Shaping a minibinder against a Pseudomonas HEAT repeat protein

The binder covered a mostly helical face of a HEAT repeat domain-containing protein from an unclassified Pseudomonas. The middle of this face is hydrophobic, with a phenylalanine-bearing loop and two histidines on one side and a rim rich in lysine and arginine on the other. All structures and binding outcomes here were computed, not measured.

Target sequence: MTSNLEQKVTSAIHAFCEAAIEKGTFASPAKKDHQLHKIMSTAVNELRTFGSYGLSALKDIMQHESPYVRIWAATEMLTNGDETAKAVLISLAAEEGLLGASAKAVLNEHVKGRLRSPFSVSKT

Starting binder, 86 residues: SDELKEAVEEFSKLYPGPDFSFLRLLADLAKSPKIQKIIFKLIIKMIKDDNKIPKYIKKLLKIFKMLEKGEEDEEEAEEIEEEEDN

Predicted starting complex, target first:
């Protein structure tokens, strides 16, 4: 039971991180970007089914070596009310280019009370 | 400005998350109706021609850098919109 849960969380985290790194910030053509985003959404939704255990795993990768993993994980965690994500996004906001601009934008949305999860279930 | 808000929401259906937040930040910063219209046109181009999204995002980032400094130089924004890669 515990081993099976750990395997599922590890697999979801691995899929999320690999997709986030390849996705970058508009680094792929639109079709590929959508496929990568779907992989990330599937991983996050699976992690959500595991409650605090799954969210803890997502929290841990806010310290990932890749800034692309960090920005997506921190964005999601901030929508979950984890204020430690603010510090991660502030650090990312100092990065050059779209990565930094996007981190600033996430912080702006949060301050204005309109930040939404990038991985919402989009079934109408 | 309603046109810009609508374009941002339509784009968010394709690119949720930080990418969408970036466009909302642009819409919040731009006060000049002319600059708002330029941003609107670039967003519409991205929705219609998704093969060129990186090109249009590069232009939006230049406009963002201008707005971040508190500058609303309409002529510069128009020149950015009209830039060619070649």
């Amino acid at each position: 039971m515990t081993s099976n849960l750990e395997q599922k969380v590890t697999s979801a985290i691995h899929a999320f991180c690999e997709a986030a790194i390849e996705k970058g910030t508009f680094a792929s053509p639109a079709k590929k970007d959508h496929q990568l985003h779907k992989i990330m959404s599937t991983a996050v939704n699976e992690l959500r089914t595991f409650g605090s255990y799954g969210l803890s795993a997502l929290k841990d990768i806010m310290q990932h070596e890749s800034p692309y993993v960090r920005i997506w994980a921190a964005t999601e965690m901030l929508t979950n009310g984890d204020e430690t994500a603010k510090a991660v996004l502030i650090s990312l906001a100092a990065e050059e280019g779209l990565l930094g601009a996007s981190a600033k934008a996430v912080l702006n949305e949060h301050v204005k009370g309109r930040l939404r999860s990038p991985f919402s279930v989009s079934k109408t | 400005s309603d046109e810009l808000k609508e374009a941002v929401e339509e784009f968010s259906k394709l690119y949720p998350g930080p990418d969408f937040s970036f466009l909302r930040l642009l819409a919040d910063l731009a006060k000049s109706p002319k600059i708002q219209k330029i941003i609107f046109k670039l967003i519409i181009k991205m929705i219609k021609d998704d093969n060129k999204i990186p090109k249009y995002i590069k232009k939006l980032l230049k406009i963002f850098k201008m707005l971040e400094k508190g500058e609303e130089d309409e002529e510069e924004a128009e020149e950015i919109e009209e830039e060619e890669d070649n």

The binder's second helix lay across the hydrophobic middle, while its fourth covered target Phe26, Leu98 and Ala101. Each variant was made from the best design so far, the incumbent.

The first variant was Pro16Phe/Pro18Phe/Phe20His/Asp28Gly. Pro16 had touched target His37 and Pro18 the patch of target Ile71, Trp72, Thr75 and Val106, while Phe20 and Asp28 met the basic rim. With these substitutions, predicted affinity fell steeply. No reliable pose emerged, so no single change could be blamed.

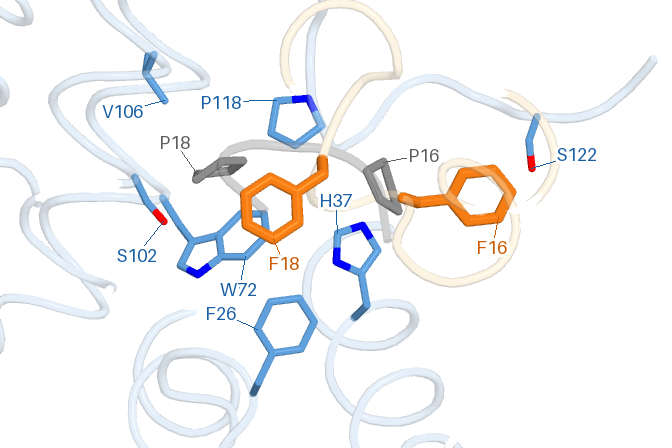
Pro18Phe and Pro16Phe, overlaid on the earlier pose near target His37, Trp72 and Val106, with old side chains gray, new ones orange and target residues blue. Each close-up shows one of several predicted models, with close polar atoms joined by dashes; only those that persist from model to model count as bonds in the text.

Tyr15Leu replaced a loop tyrosine lying against target Phe26, Asp33 and His34. What it produced was much weaker predicted binding. Leucine reached only Phe26, and probably suited the two polar neighbours poorly.

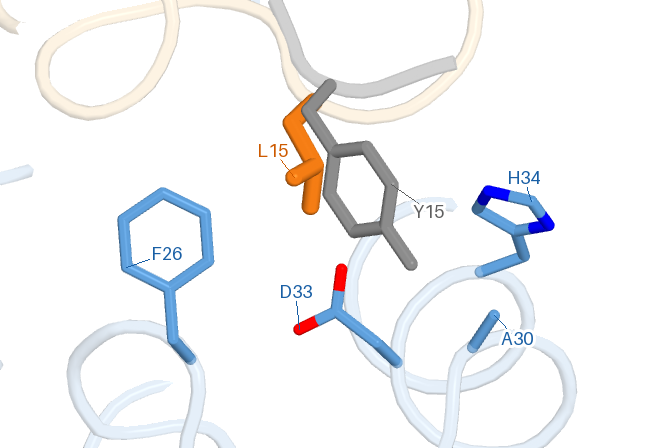
Tyr15Leu beside target Phe26, Asp33 and His34.

Leu14Ile/Pro18Ala/Leu25Asp/Leu61Tyr altered a residue whose backbone bonded to target His34, the proline on the hydrophobic patch, and leucines against target Ala105 and Leu98. This binder was predicted to underperform the incumbent badly. It could not be placed with confidence, perhaps because alanine and aspartate removed nonpolar packing.

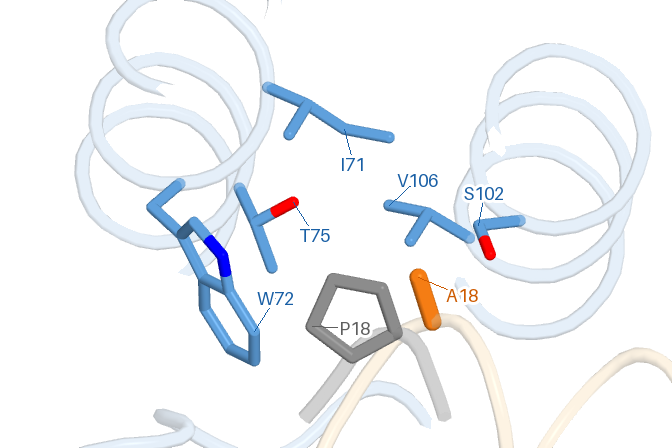
Pro18Ala facing target Ile71, Trp72 and Thr75.

Tyr15Asn put a small amide where the ring had met target Phe26, Asp33 and His34. On this prediction, binding would be about the same. Asparagine only grazed Asp33, and binder Leu14 lost its hydrogen bond to His34, but binder Asp50 gained one to the backbone of target Ala30, possibly compensating. The ring itself seemed dispensable.

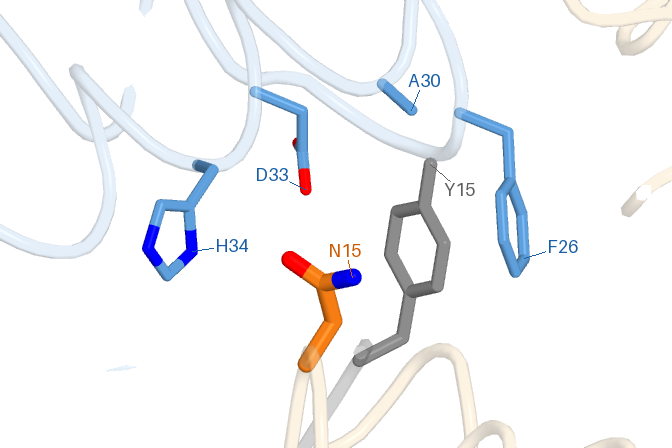
Tyr15Asn beside target Ala30, Asp33 and His34.

Pro16Asp/Ser21Tyr/Arg24Tyr/Leu61Glu changed residues touching, respectively, target His37, Val106, Glu109 and Leu98. Swapped into the incumbent, it severely impaired modelled binding. Asp16, Tyr21 and Glu61 all made new hydrogen bonds, but Tyr24 merely brushed target Glu109. Losing that salt bridge and setting a charge beside target Leu98 may have outweighed the gains.

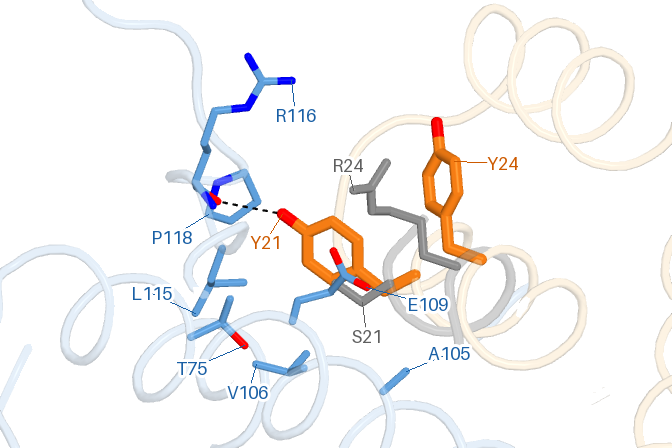
Ser21Tyr and Arg24Tyr near target Val106, Glu109 and Arg116.

In Leu14Ser/Gly17Val/Asp19Trp/Arg24Glu, the original leucine had bonded to target His34, the glycine skimmed Trp72 and Pro118, the aspartate touched Phe26, and the arginine paired with Glu109. Computed affinity dropped sharply. There was no dependable pose; crowding and the reversed charge were both plausible causes.

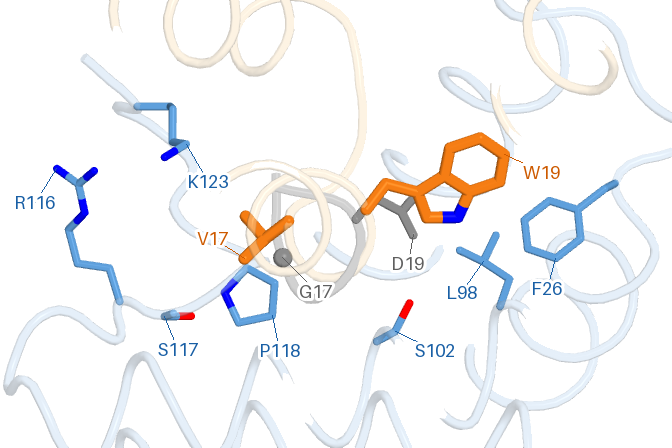
Gly17Val and Asp19Trp near target Phe26, Leu98 and Pro118.

Tyr15Lys/Pro16Phe/Asp19Ile/Asp28Glu replaced the loop residues against the target's histidines and the aspartates at target Phe26 and the basic rim. The result was far weaker predicted binding. Without a credible complex, the contacts offered no explanation.

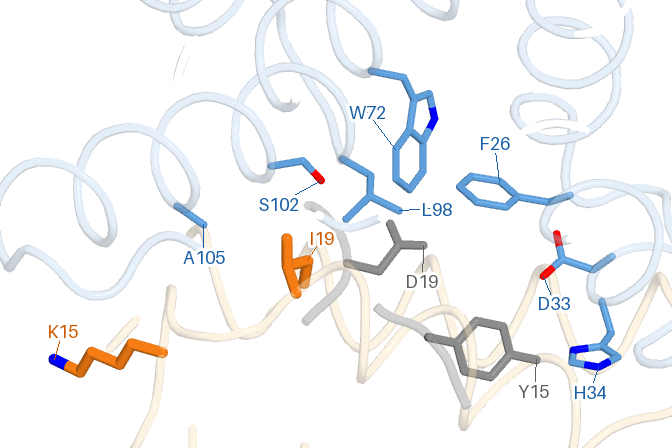
Asp19Ile and Tyr15Lys near target Phe26, Asp33 and His34.

Leu14Ser/Pro18Trp/Arg24Lys/Phe64Trp involved residues contacting target His34, Trp72, Glu109 and Ala101, in that order. The binder bearing it fell well behind the incumbent in predicted affinity. Its placement was uncertain, and the two tryptophans may have been too bulky.

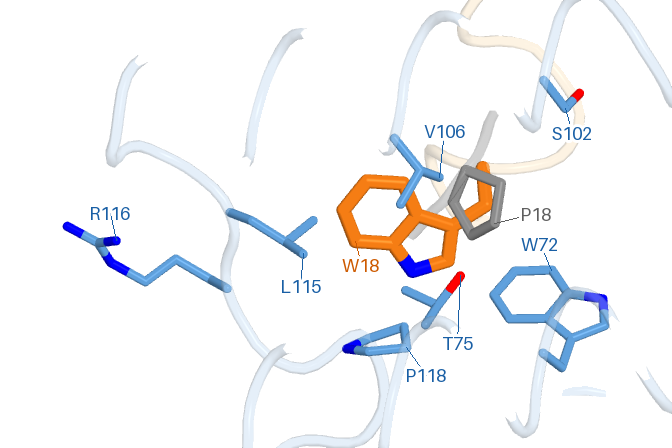
Pro18Trp facing target Trp72, Thr75 and Val106.

Tyr15Trp/Pro16Tyr/Pro18Leu/Phe22Trp enlarged the loop pair by the target's histidines, the proline on the patch, and a phenylalanine on target Leu98 and Ala101. By this prediction, binding would be much weaker. Leu18 and Trp22 kept their predecessors' partners, but Trp15 left target Phe26 and binder Asp28 lost its bridge to target Arg114, suggesting strain at both edges.

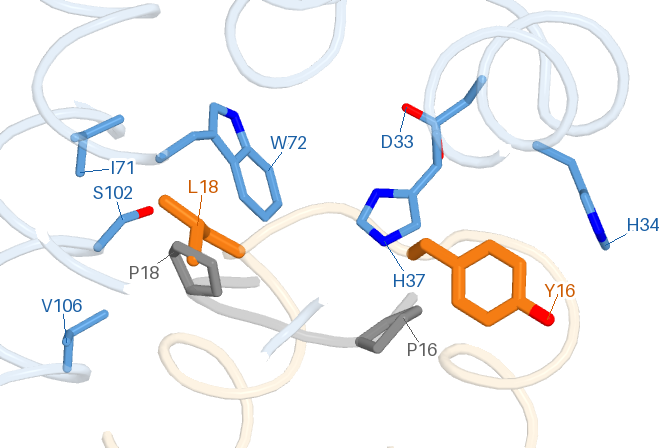
Pro18Leu and Pro16Tyr near target His34, His37 and Trp72.

Pro16Ile changed only the loop proline resting on target His37. Introduced into the incumbent, it impaired predicted binding. Isoleucine kept that contact and added backbone hydrogen bonds to target Lys23 and Asp33, but binder Tyr15 left target His34 and binder Pro18 left target Thr75. Proline's rigidity probably helped position its neighbours.

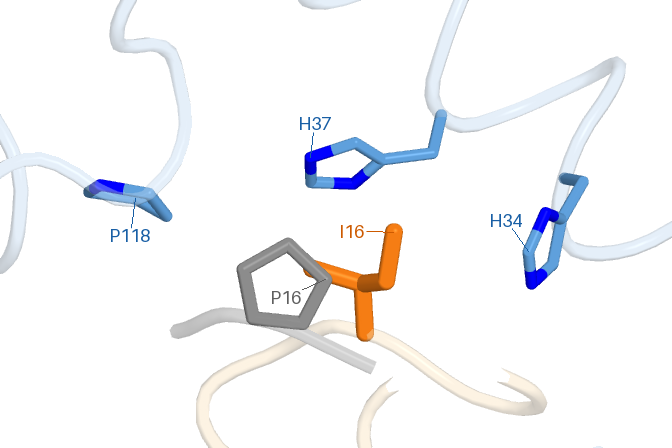
Pro16Ile beside target His34, His37 and Pro118.

Asp28Val replaced a carboxylate that bridged target Lys112 and Arg114 while lying near target Glu109. With this substitution, predicted affinity plunged. No convincing pose remained, suggesting that the salt bridges mattered more than any repulsion from Glu109.

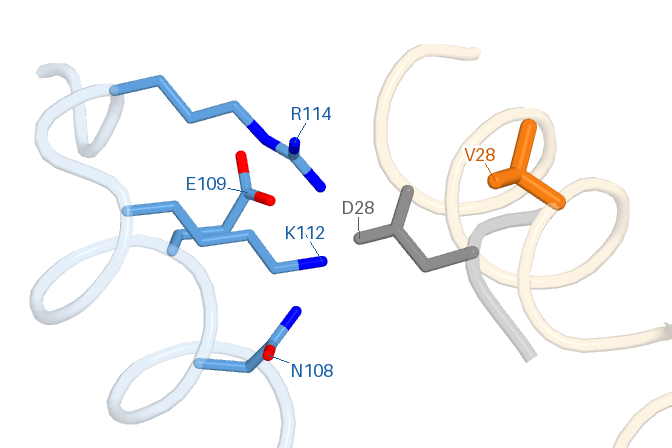
Asp28Val, overlaid on the earlier pose by target Glu109, Lys112 and Arg114.

Ser21Asn enlarged a small polar residue lying on target Ala105 and Val106. It produced tighter predicted binding and became the incumbent. Asparagine kept both contacts, and binder Tyr15 now reached target Ala30. A snugger fit was possible, though the contacts did not clearly explain the gain.

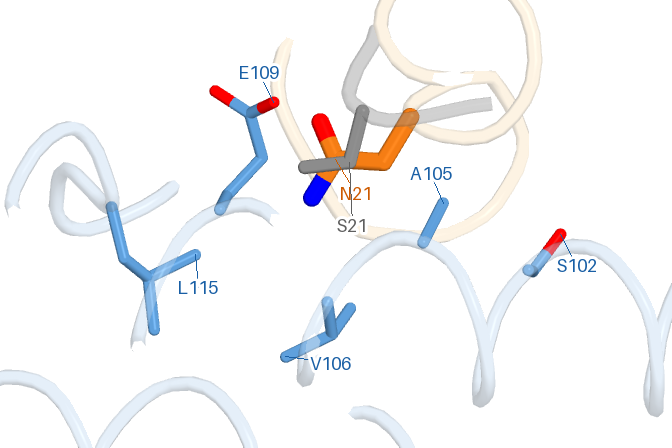
Ser21Asn against target Ala105, Val106 and Glu109.

With Asn21 carried forward, Pro18Lys/Phe22Asn/Leu25Asn/Pro54Ala replaced residues on target Trp72, Leu98, Ala105 and Phe26, respectively. This binder was computed to do far worse than the incumbent. It found no clear pose, as might be expected when polar groups face a hydrophobic surface that cannot replace their water.

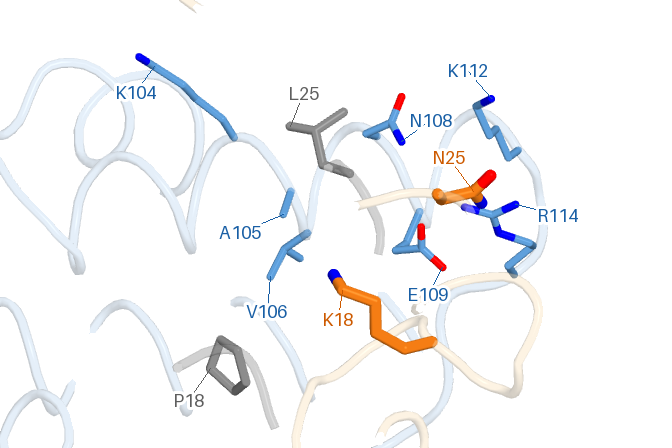
Pro18Lys and Leu25Asn, overlaid on the earlier pose near target Ala105, Val106 and Asn108.

Before Pro16Leu/Arg24Asp/Asp28Glu/Phe64Tyr, the proline grazed target His37, the arginine lay on Glu109, the aspartate bridged the rim and the phenylalanine covered Ala101. The prediction was for much weaker binding. Glu28 kept the bridges and Tyr64 the packing, but Asp24 had no lasting contact and the binder shifted, its Tyr15 leaving target Phe26 and His34. Repulsion between Asp24 and target Glu109 may have contributed.

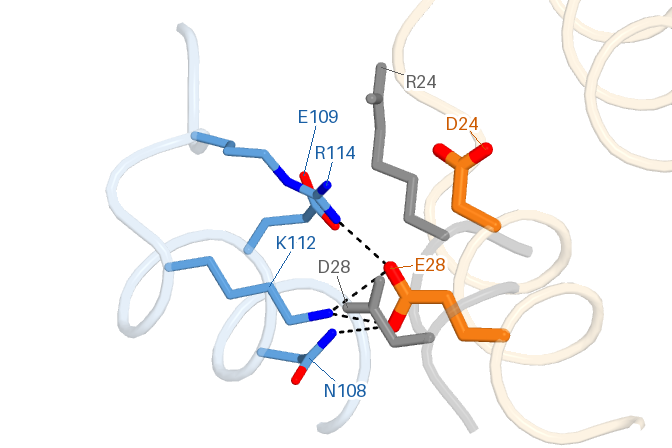
Asp28Glu and Arg24Asp near target Glu109, Lys112 and Arg114.

Tyr15Leu came up again, the tyrosine now touching target Phe26, Ala30 and His34. Swapped into this incumbent, it greatly impaired modelled binding. Leucine held only Ala30, and binder Asp19 lost a backbone hydrogen bond to target Ser102. Since asparagine had been tolerated earlier, polarity seemed to matter more than size.

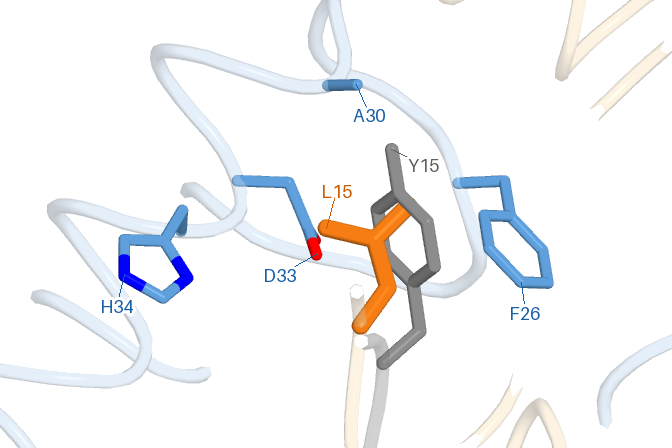
Tyr15Leu beside target Phe26, Ala30 and His34.

Asp50Pro replaced a loop residue resting on target Ala30. Where it was made, predicted affinity fell a long way. Proline scarcely reached Ala30, and binder Pro18 lost its contacts with target Ile71, Thr75 and Ser102, so a stiffer loop may have changed how the binder sat.

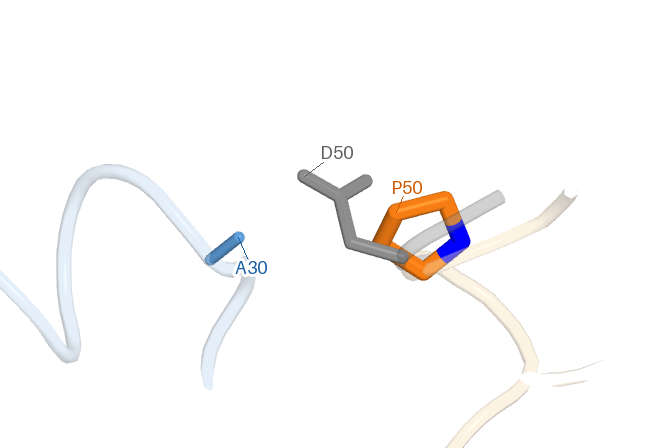
Asp50Pro beside target Ala30.

Pro18Leu/Asp19Leu/Asp28Glu/Asp50Pro replaced the proline on the patch and three aspartates: one on target Trp72 near the like-charged Asp33, one bridging the rim, and one on target Ala30. What it produced was tighter predicted binding, and all four substitutions were kept. Leu18 covered target Ile71, Trp72 and Thr75, while Leu19 settled on target Phe26 and Leu98. Glu28 retained the bridges and added a hydrogen bond to target Asn108, whereas Pro50 made only glancing contact. Trading a repelled charge for nonpolar packing at position 19 may have helped, but no variant isolated it.

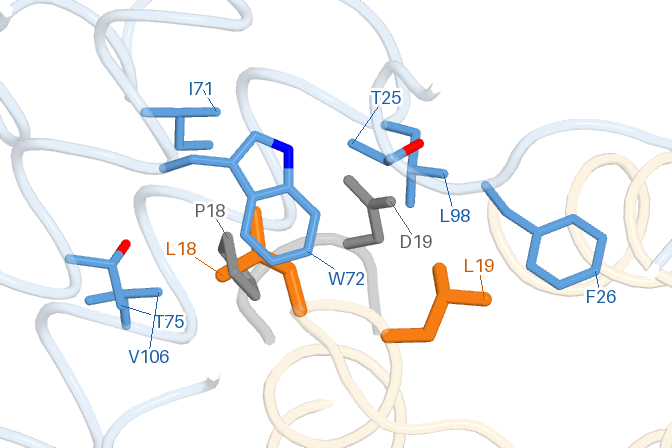
Pro18Leu and Asp19Leu against target Phe26, Trp72 and Leu98.

The best design overall therefore carried Pro18Leu/Asp19Leu/Ser21Asn/Asp28Glu/Asp50Pro. It was predicted to bind far better than the start, with a confidently modelled interface.

Final sequence: SDELKEAVEEFSKLYPGLLFNFLRLLAELAKSPKIQKIIFKLIIKMIKDPNKIPKYIKKLLKIFKMLEKGEEDEEEAEEIEEEEDN

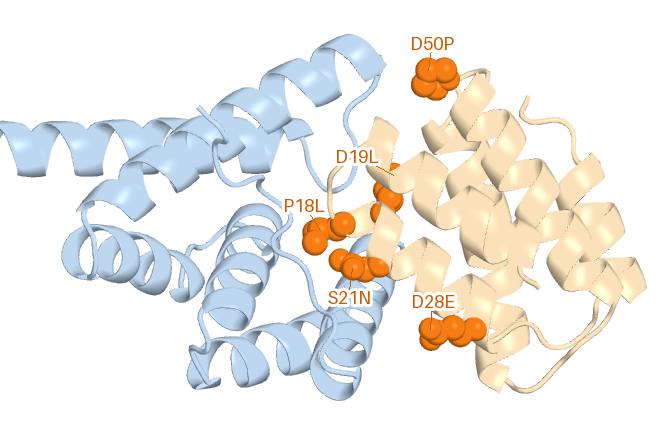
The final complex, with the target pale blue, the binder pale orange and the substituted side chains as orange spheres.

The predictions favored a nonpolar centre on the binder: Leu18 on the patch around target Trp72, Leu19 between target Phe26 and Leu98, and Phe22 and Leu25 along the helix bearing target Ala101 and Ala105, backed by binder Ile53, Pro54, Ile57, Leu61 and Phe64. Asparagine at binder position 21 was the only substitution to help alone. At the rim they favored an acid at binder position 28 for target Lys112 and Arg114, and the best design also kept binder Glu9, Arg24 and Glu68 paired with target Arg116, Glu109 and Lys104. In the binder's loop they preferred proline at 16 and accepted tyrosine or asparagine at 15.

They argued against binder Leu15, Ile16 and Val28 and, less certainly because the changes came in groups, against aromatics at 18, polar residues at 22 and 25, and replacing Arg24. Pro50 was strongly disfavored alone, and the predictions supported it only alongside the substitutions that accompanied it.